# A helical minibinder against a Rieske protein

The site on this Rieske (2Fe-2S) protein, from the Bacteroidota/Chlorobiota group, poses a mixed chemical problem. A binder has to cover aromatic rings, meet exposed backbone groups, and accommodate acidic and basic side chains lying close together.

Target: MMNEATQKLCKVTELHESEGKRFIVNGEDIAVFKVGEKIHAIGNICPHQHAAAIYTGFIEDGHVYCPIHGWRFDLETGQKDSGNRGLKIYPVEIKNGHVWVTVENEEPHWKW

Starting binder, 64 residues: SEEAMMLDLRIILKIARTLRNVARQEEPNEEEIRRLIRIIRRRAGRHPELEELAERLIRAILSQ

Co-folded model of the target and the binder:
Amino acid sequence: MMNEATQKLCKVTELHESEGKRFIVNGEDIAVFKVGEKIHAIGNICPHQHAAAIYTGFIEDGHVYCPIHGWRFDLETGQKDSGNRGLKIYPVEIKNGHVWVTVENEEPHWKW
Amino acid sequence: SEEAMMLDLRIILKIARTLRNVARQEEPNEEEIRRLIRIIRRRAGRHPELEELAERLIRAILSQ
């Protein structure tokens, strides 16, 4: 059985257009971007060199670019455009002016 | 506006660093290179002051 943890991250007003913000939520390293009216939460660890760099990337054409070697990932699906090494996409909700993210837990520690 | 131009310049310089990294790989990905160049040009095209700079930057990176 999978458990979900929804956690409040910040006020919407703390997010600036196309600028990334990094959060650690239940052990997940997450990059959050506001792009127009949408807020995206995407894995922050770039699979190329396993660097926690996605939050420092740039946004173009619905993609976030890792600034190190230019791999880009679709903000909606997390997919790298030419391969199968993508980033996880986390559900986001806005409630009462705040951004919430949902992180699925696989199992409690006693069920490894 | 001057603020918009300076923001685009900052982003262009970040993209240019990324372009340099991609172009210096042992097997550079041509599609990624073309895409980054297109993005630099698009942002620079919003500001006449930046167009020549962007082309010089691209040329310098690709001639290495």

The structures and binding effects described here, however plausible, are only computed predictions, not measurements. Each design carries two mutations in the binder and is compared with the parent sequence, meaning the best design up to that point.

## The His69 loop and its surroundings

The first design changes Ile11 to Val and Gln25 to Trp. Ile11 grazes the target's Glu60, and Gln25 rests on its His69. Versus the parent sequence, this variant is probably an equally good binder, and the parent stays. Val11 brushes the target's Phe58, while Trp25 reaches its His48, Gln49 and His69. More contact at this rim brings no evident gain.

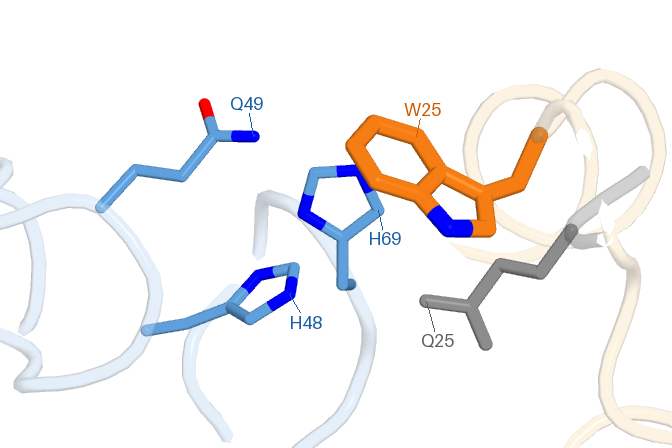
Gln25 to Trp beside the target's His48, Gln49 and His69, with the old side chain gray, the new one orange and target residues blue. Dashes in these pictures mark polar contacts in a single prediction; some don't hold up in repeat predictions, and the text doesn't count them.

Next come Thr18 to Trp and Arg42 to His. Thr18 lies against the target's Phe58 and Pro67, hydrogen bonding to the Pro67 backbone, while Arg42 forms salt bridges with its Glu60 and Asp61. Predicted binding is far weaker than the parent's, with no reliable placement on the target. Trp may be too bulky, and His is short and mostly uncharged.

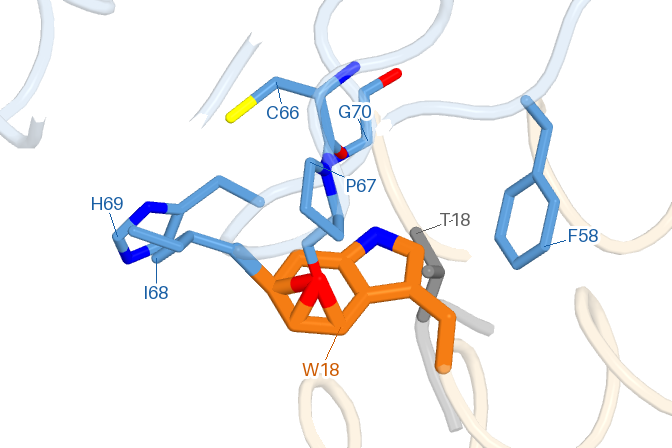
Thr18 to Trp near the target's Phe58, Pro67 and His69.

Another design changes Asn21 to Thr and Arg35 to Trp. Asn21 touches the target's Ile68 and bonds to its backbone; Arg35 lies on its Tyr65, near the like charge of Arg72. Modelled binding is judged much worse, and no convincing complex emerges. Thr may fall short of the backbone, or Trp may crowd Tyr65.

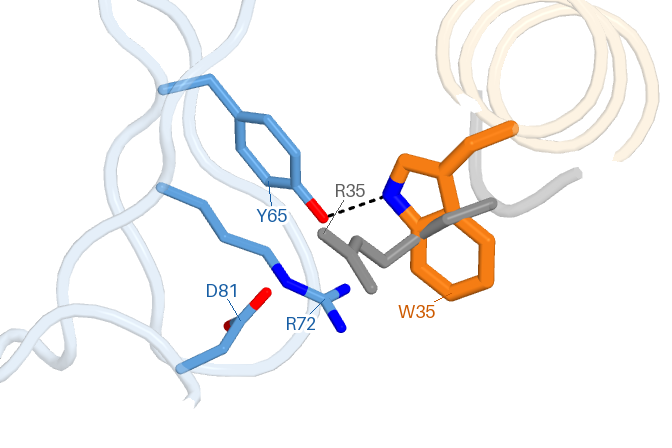
Arg35 to Trp near the target's Tyr65, Arg72 and Asp81.

Glu32 to Arg alters a residue that skims the target's His69 and Trp71, and Arg42 to Ala alters the partner of its Glu60 and Asp61. With both mutations, binding would probably be compromised. Arg32 bonds to the target's His69 backbone and touches Gly70, but Ala42 makes no lasting contact. The binder's Asn21 shifts its backbone bond from Ile68 to Pro67, Thr18 loses its own, and Leu36 leaves the target's Tyr65. These losses, with the missing salt bridges, likely outweigh the gains.

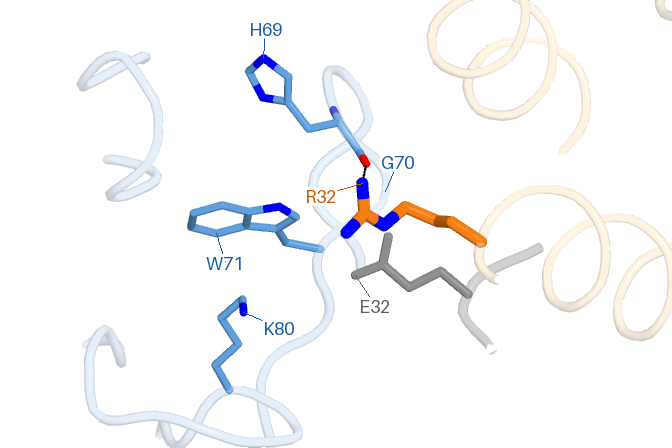
Glu32 to Arg beside the target's His69, Gly70 and Trp71.

Thr18 to Phe, at the target's Pro67, is paired with Leu36 to Gly, where Leu covers its Phe58 and Tyr65. The pair is predicted to be highly unfavorable for binding and yields no dependable structure of the complex. Phe cannot make the hydroxyl's hydrogen bond, while Gly removes nonpolar surface and tends to loosen helices.

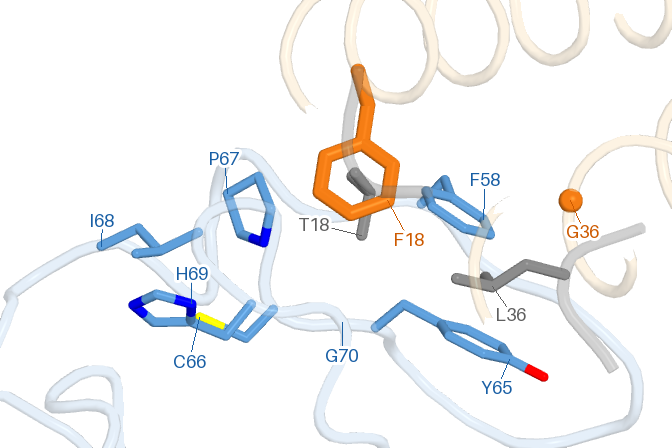
Thr18 to Phe and Leu36 to Gly around the target's Phe58, Tyr65 and Pro67.

## The strands around Phe58 and Tyr65

Ile15 to Leu changes a contact with the target's Phe58, and Arg35 to Leu changes the neighbor of its Tyr65 and Arg72. This variant is probably a far weaker binder than the parent, and its position on the target is uncertain. Leu15 branches differently from Ile, and Leu35 offers Arg72 no polar partner, but the cause remains unclear.

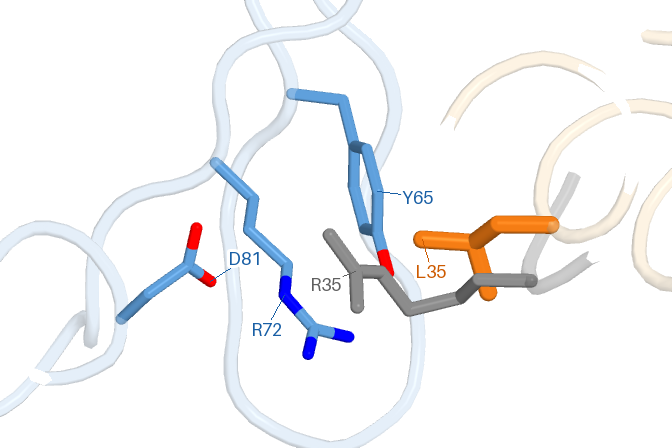
Arg35 to Leu near the target's Tyr65, Arg72 and Asp81.

The following design takes Ile11 to Trp and Val22 to Pro. Ile11 hardly reaches the target's Glu60, while Val22 sits against its His69. Computed binding falls well below the parent's, with no settled arrangement. Proline lacks the backbone NH that a helix needs and may distort helix 1, though Trp11 could also clash.

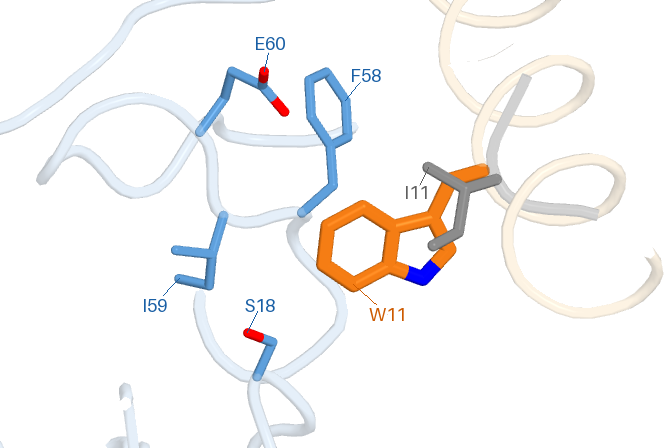
Ile11 to Trp near the target's Phe58, Ile59 and Glu60.

Asn21 to Pro, at the target's Ile68, comes with Arg43 to Ala, where Arg pairs with its Glu60. The prediction rates binding far worse and cannot place the binder reliably. A backbone hydrogen bond and a salt bridge are both presumably lost, and proline may again bend helix 1.

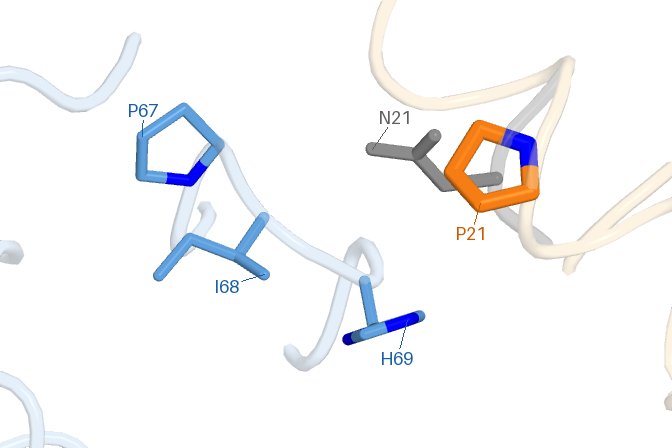
Asn21 to Pro, overlaid on the parent's pose, near the target's Pro67, Ile68 and His69.

Ile15 to Val, against the target's Phe58, accompanies Arg35 to Asp, beside its Tyr65 and Arg72. These mutations would probably improve binding, and this design becomes the parent sequence. Val15 still touches Phe58. Asp35 rests on Tyr65, hydrogen bonds to it and forms a salt bridge with Arg72, although the binder's Asn21 stops packing against the target's Ile68. Turning repulsion into attraction is the likeliest explanation, but Val15 may contribute.

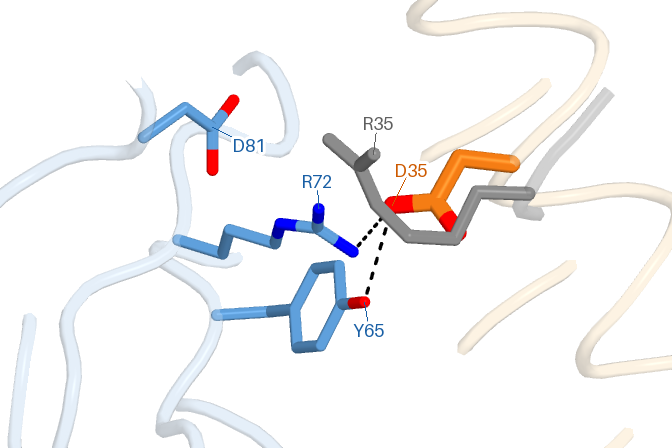
Arg35 to Asp beside the target's Tyr65, Arg72 and Asp81.

## From Thr56 through the acidic patch to Pro67

Lys14 to His is combined with Arg42 to Tyr. Lys14 lies on the target's Phe58 and bonds to the backbone of its Thr56 and Gly57; Arg42 bridges to its Glu60 and Asp61. The combination is expected to be very unfavorable for binding, and no trustworthy complex results. His probably lacks the reach of Lys, and Tyr lacks the charge of Arg.

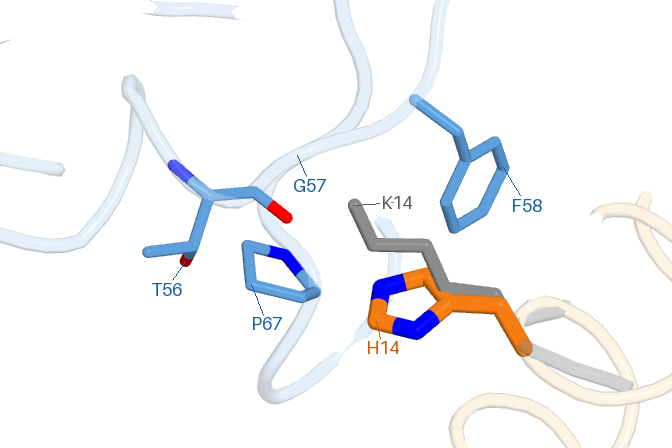
Lys14 to His, overlaid on the parent's pose, near the target's Thr56, Gly57 and Phe58.

Arg42 to Phe and Arg43 to Gly change both partners of the target's Glu60. Arg42 also meets its Asp61, and Arg43 now bonds to its Ile59 backbone. Versus the parent, this is probably a much weaker binder, with no clear docking position. Neither replacement can pair with an acid, which plausibly explains the loss.

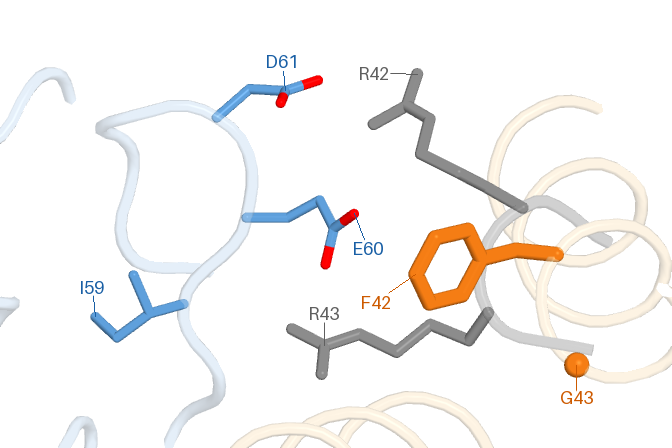
Arg42 to Phe and Arg43 to Gly, overlaid on the parent's pose, near the target's Ile59, Glu60 and Asp61.

Thr18 to Trp returns, now with Glu32 to Tyr. In this parent, Thr18 touches the target's Phe58, Pro67 and His69, while Glu32 skims its His69 and Trp71. Modelled binding is far below the parent's, and the complex is poorly defined. Trp18 has now fared badly with different partners, which suggests crowding there.

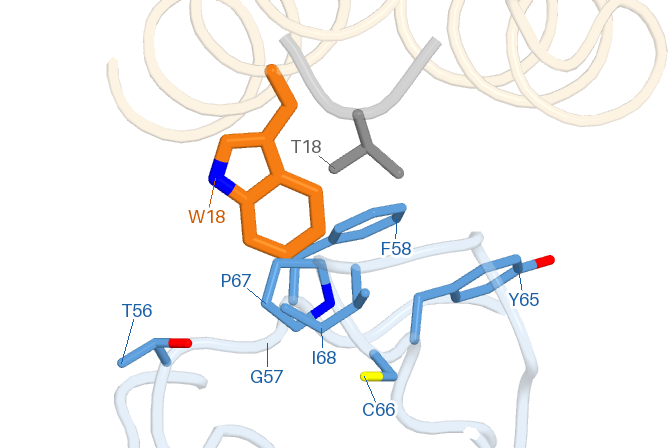
Thr18 to Trp near the target's Phe58, Tyr65 and Pro67.

Thr18 to Leu, again at the target's Pro67, is joined by Ile39 to Lys, where Ile lies across its Glu60 and Tyr65. Predicted binding is judged much worse, without a credible placement. Leu gives up the hydroxyl, and Lys may cover Tyr65 poorly despite the nearby acid.

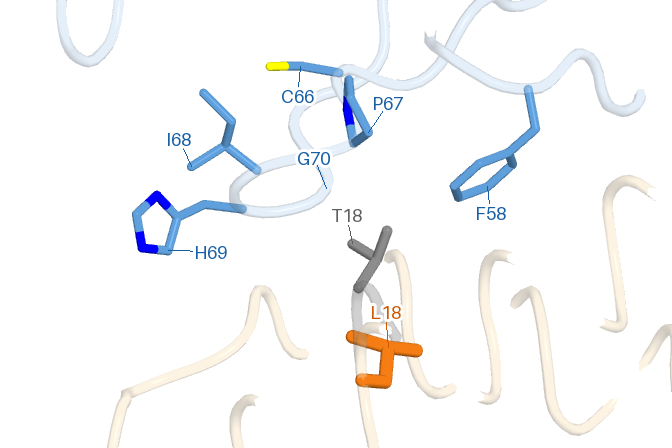
Thr18 to Leu, overlaid on the parent's pose, near the target's Phe58, Pro67 and His69.

Lys14 to Arg, at the target's Thr56 and Gly57, comes with Arg42 to Ile, at its Glu60 and Asp61. Binding would probably be severely compromised, and the model finds no firm orientation. Ile cannot form salt bridges, and the broad tip of Arg may fit the backbone site less well than Lys.

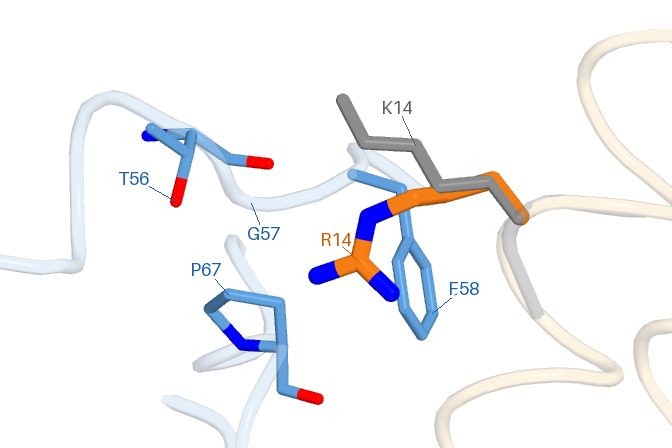
Lys14 to Arg, overlaid on the parent's pose, near the target's Thr56, Gly57 and Phe58.

Val22 to Glu and Ile39 to Trp alter contacts with the target's His69 and with its Glu60 and Tyr65, respectively. Together they are computed to be strongly unfavorable for binding, leaving the placement in doubt. Glu may bury a charge, and Trp may need more room than the strands allow.

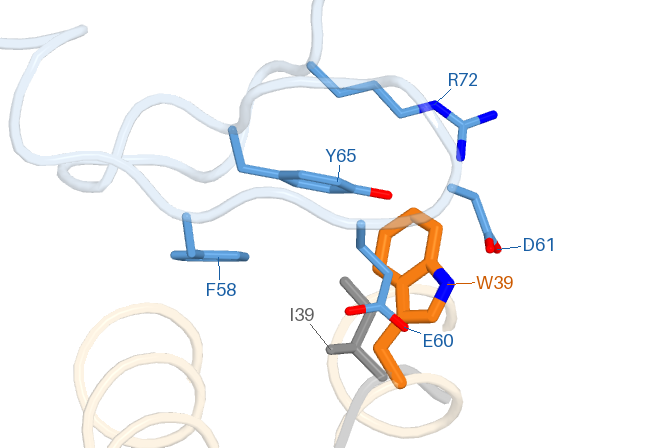
Ile39 to Trp, overlaid on the parent's pose, near the target's Phe58, Glu60 and Tyr65.

Lys14 to Gln, by the target's Thr56 and Gly57, is paired with Ile39 to Phe, over its Glu60 and Tyr65. This variant is probably a far weaker binder than the parent, with no reliable complex. Gln shortens the hydrogen bond donor, while Phe, like the other replacements at 39, abandons a compact branched shape.

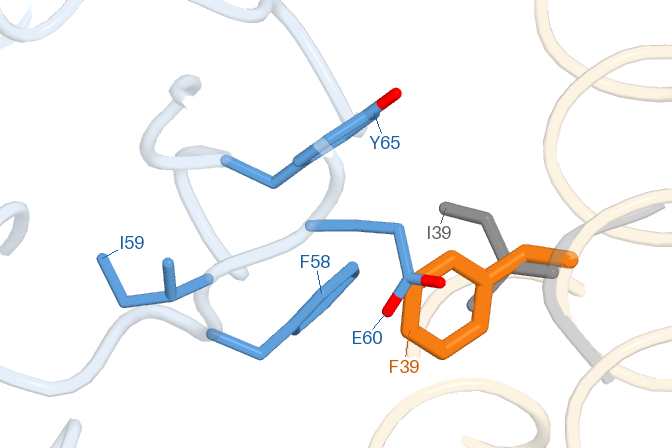
Ile39 to Phe, overlaid on the parent's pose, near the target's Phe58, Glu60 and Tyr65.

Thr18 to Arg, at the target's Pro67, accompanies Arg42 to Lys, at its Glu60 and Asp61. Expected binding is much weaker than the parent's, and the arrangement is unresolved. Lys preserves the charge, so suspicion falls on another oversized residue at 18, although Lys may also span the acids less well.

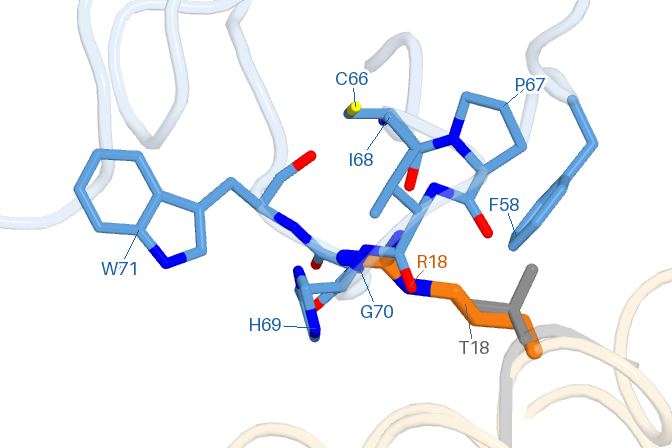
Thr18 to Arg, overlaid on the parent's pose, near the target's Phe58, Pro67 and His69.

## The edge at Gly70 and Arg72

Leu7 to Arg changes a residue with no persistent target contact, and Glu32 to Ile changes one that skims the target's His69 and Trp71. Predicted binding is judged better, and this design becomes the parent sequence. Arg7 stays clear of the target, while Ile32 settles on its Gly70. Glycine leaves backbone exposed for a nonpolar side chain to cover, which may explain the gain, though an indirect effect of Arg7 is possible.

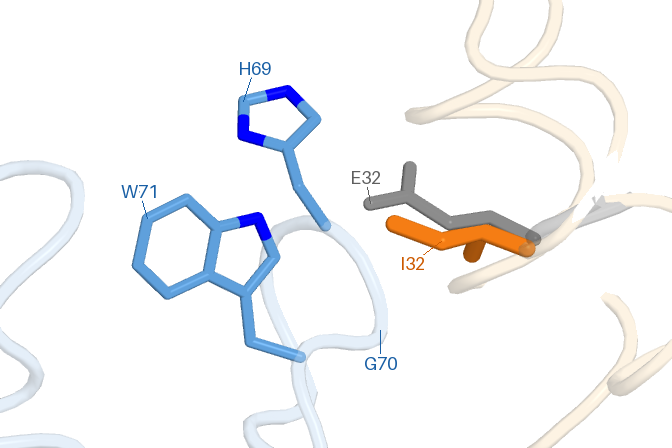
Glu32 to Ile beside the target's His69, Gly70 and Trp71.

Ile32 to Met alters that Gly70 contact, and Asp35 to Arg restores the original residue beside the target's Tyr65 and Arg72. Binding would probably suffer, so the parent stays. Met32 still touches Gly70. Arg35 lies on Tyr65 and gains a salt bridge with the target's Asp81, but loses the hydrogen bond to Tyr65 and again faces the like charge of Arg72. The binder's Arg38 moves away from the target's Arg72 and loses its salt bridge with Asp61. This supports an acid at 35, though Met32 may share responsibility.

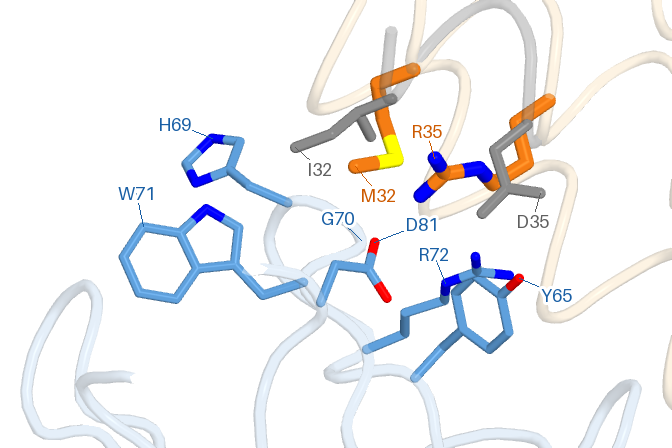
Asp35 to Arg and Ile32 to Met among the target's Tyr65, Gly70, Arg72 and Asp81.

## The whole interface

The best design carries Leu7 to Arg, Ile15 to Val, Glu32 to Ile and Arg35 to Asp. It is predicted to bind far better than the starting binder, with a confidently modelled interface.

Final binder: SEEAMMRDLRIILKVARTLRNVARQEEPNEEIIRDLIRIIRRRAGRHPELEELAERLIRAILSQ

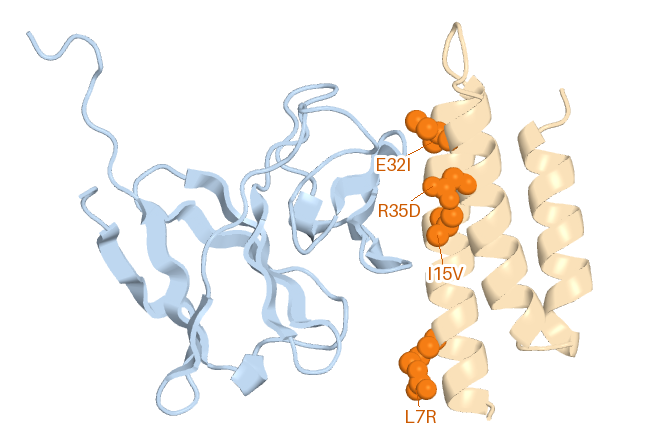
The final complex, with the target pale blue, the binder pale orange and the side chains that differ from the start as orange spheres.

Because the mutations come in pairs, preferences at single positions are inferences. On helix 1, the predictions favor Lys14 reaching the target's Thr56 and Gly57 backbone, a small hydroxyl-bearing Thr18 at its Pro67, and Asn21 bonding to its Ile68 backbone. Compact nonpolar residues suit the rings: the binder's Val15 and Leu36 on Phe58, Val22 on His69, and Leu36 and Ile39 on Tyr65. Ile32 covers the target's Gly70.

Along helix 2, the predictions favor matched charges, with Asp35 facing the target's Arg72 and with Arg38, Arg42 and Arg43 facing its Glu60 and Asp61 patch. They disfavor larger side chains at binder positions 18 and 39, a positive or greasy residue at 35, giving up Lys14 or Arg42, and proline or glycine in the contacting helices.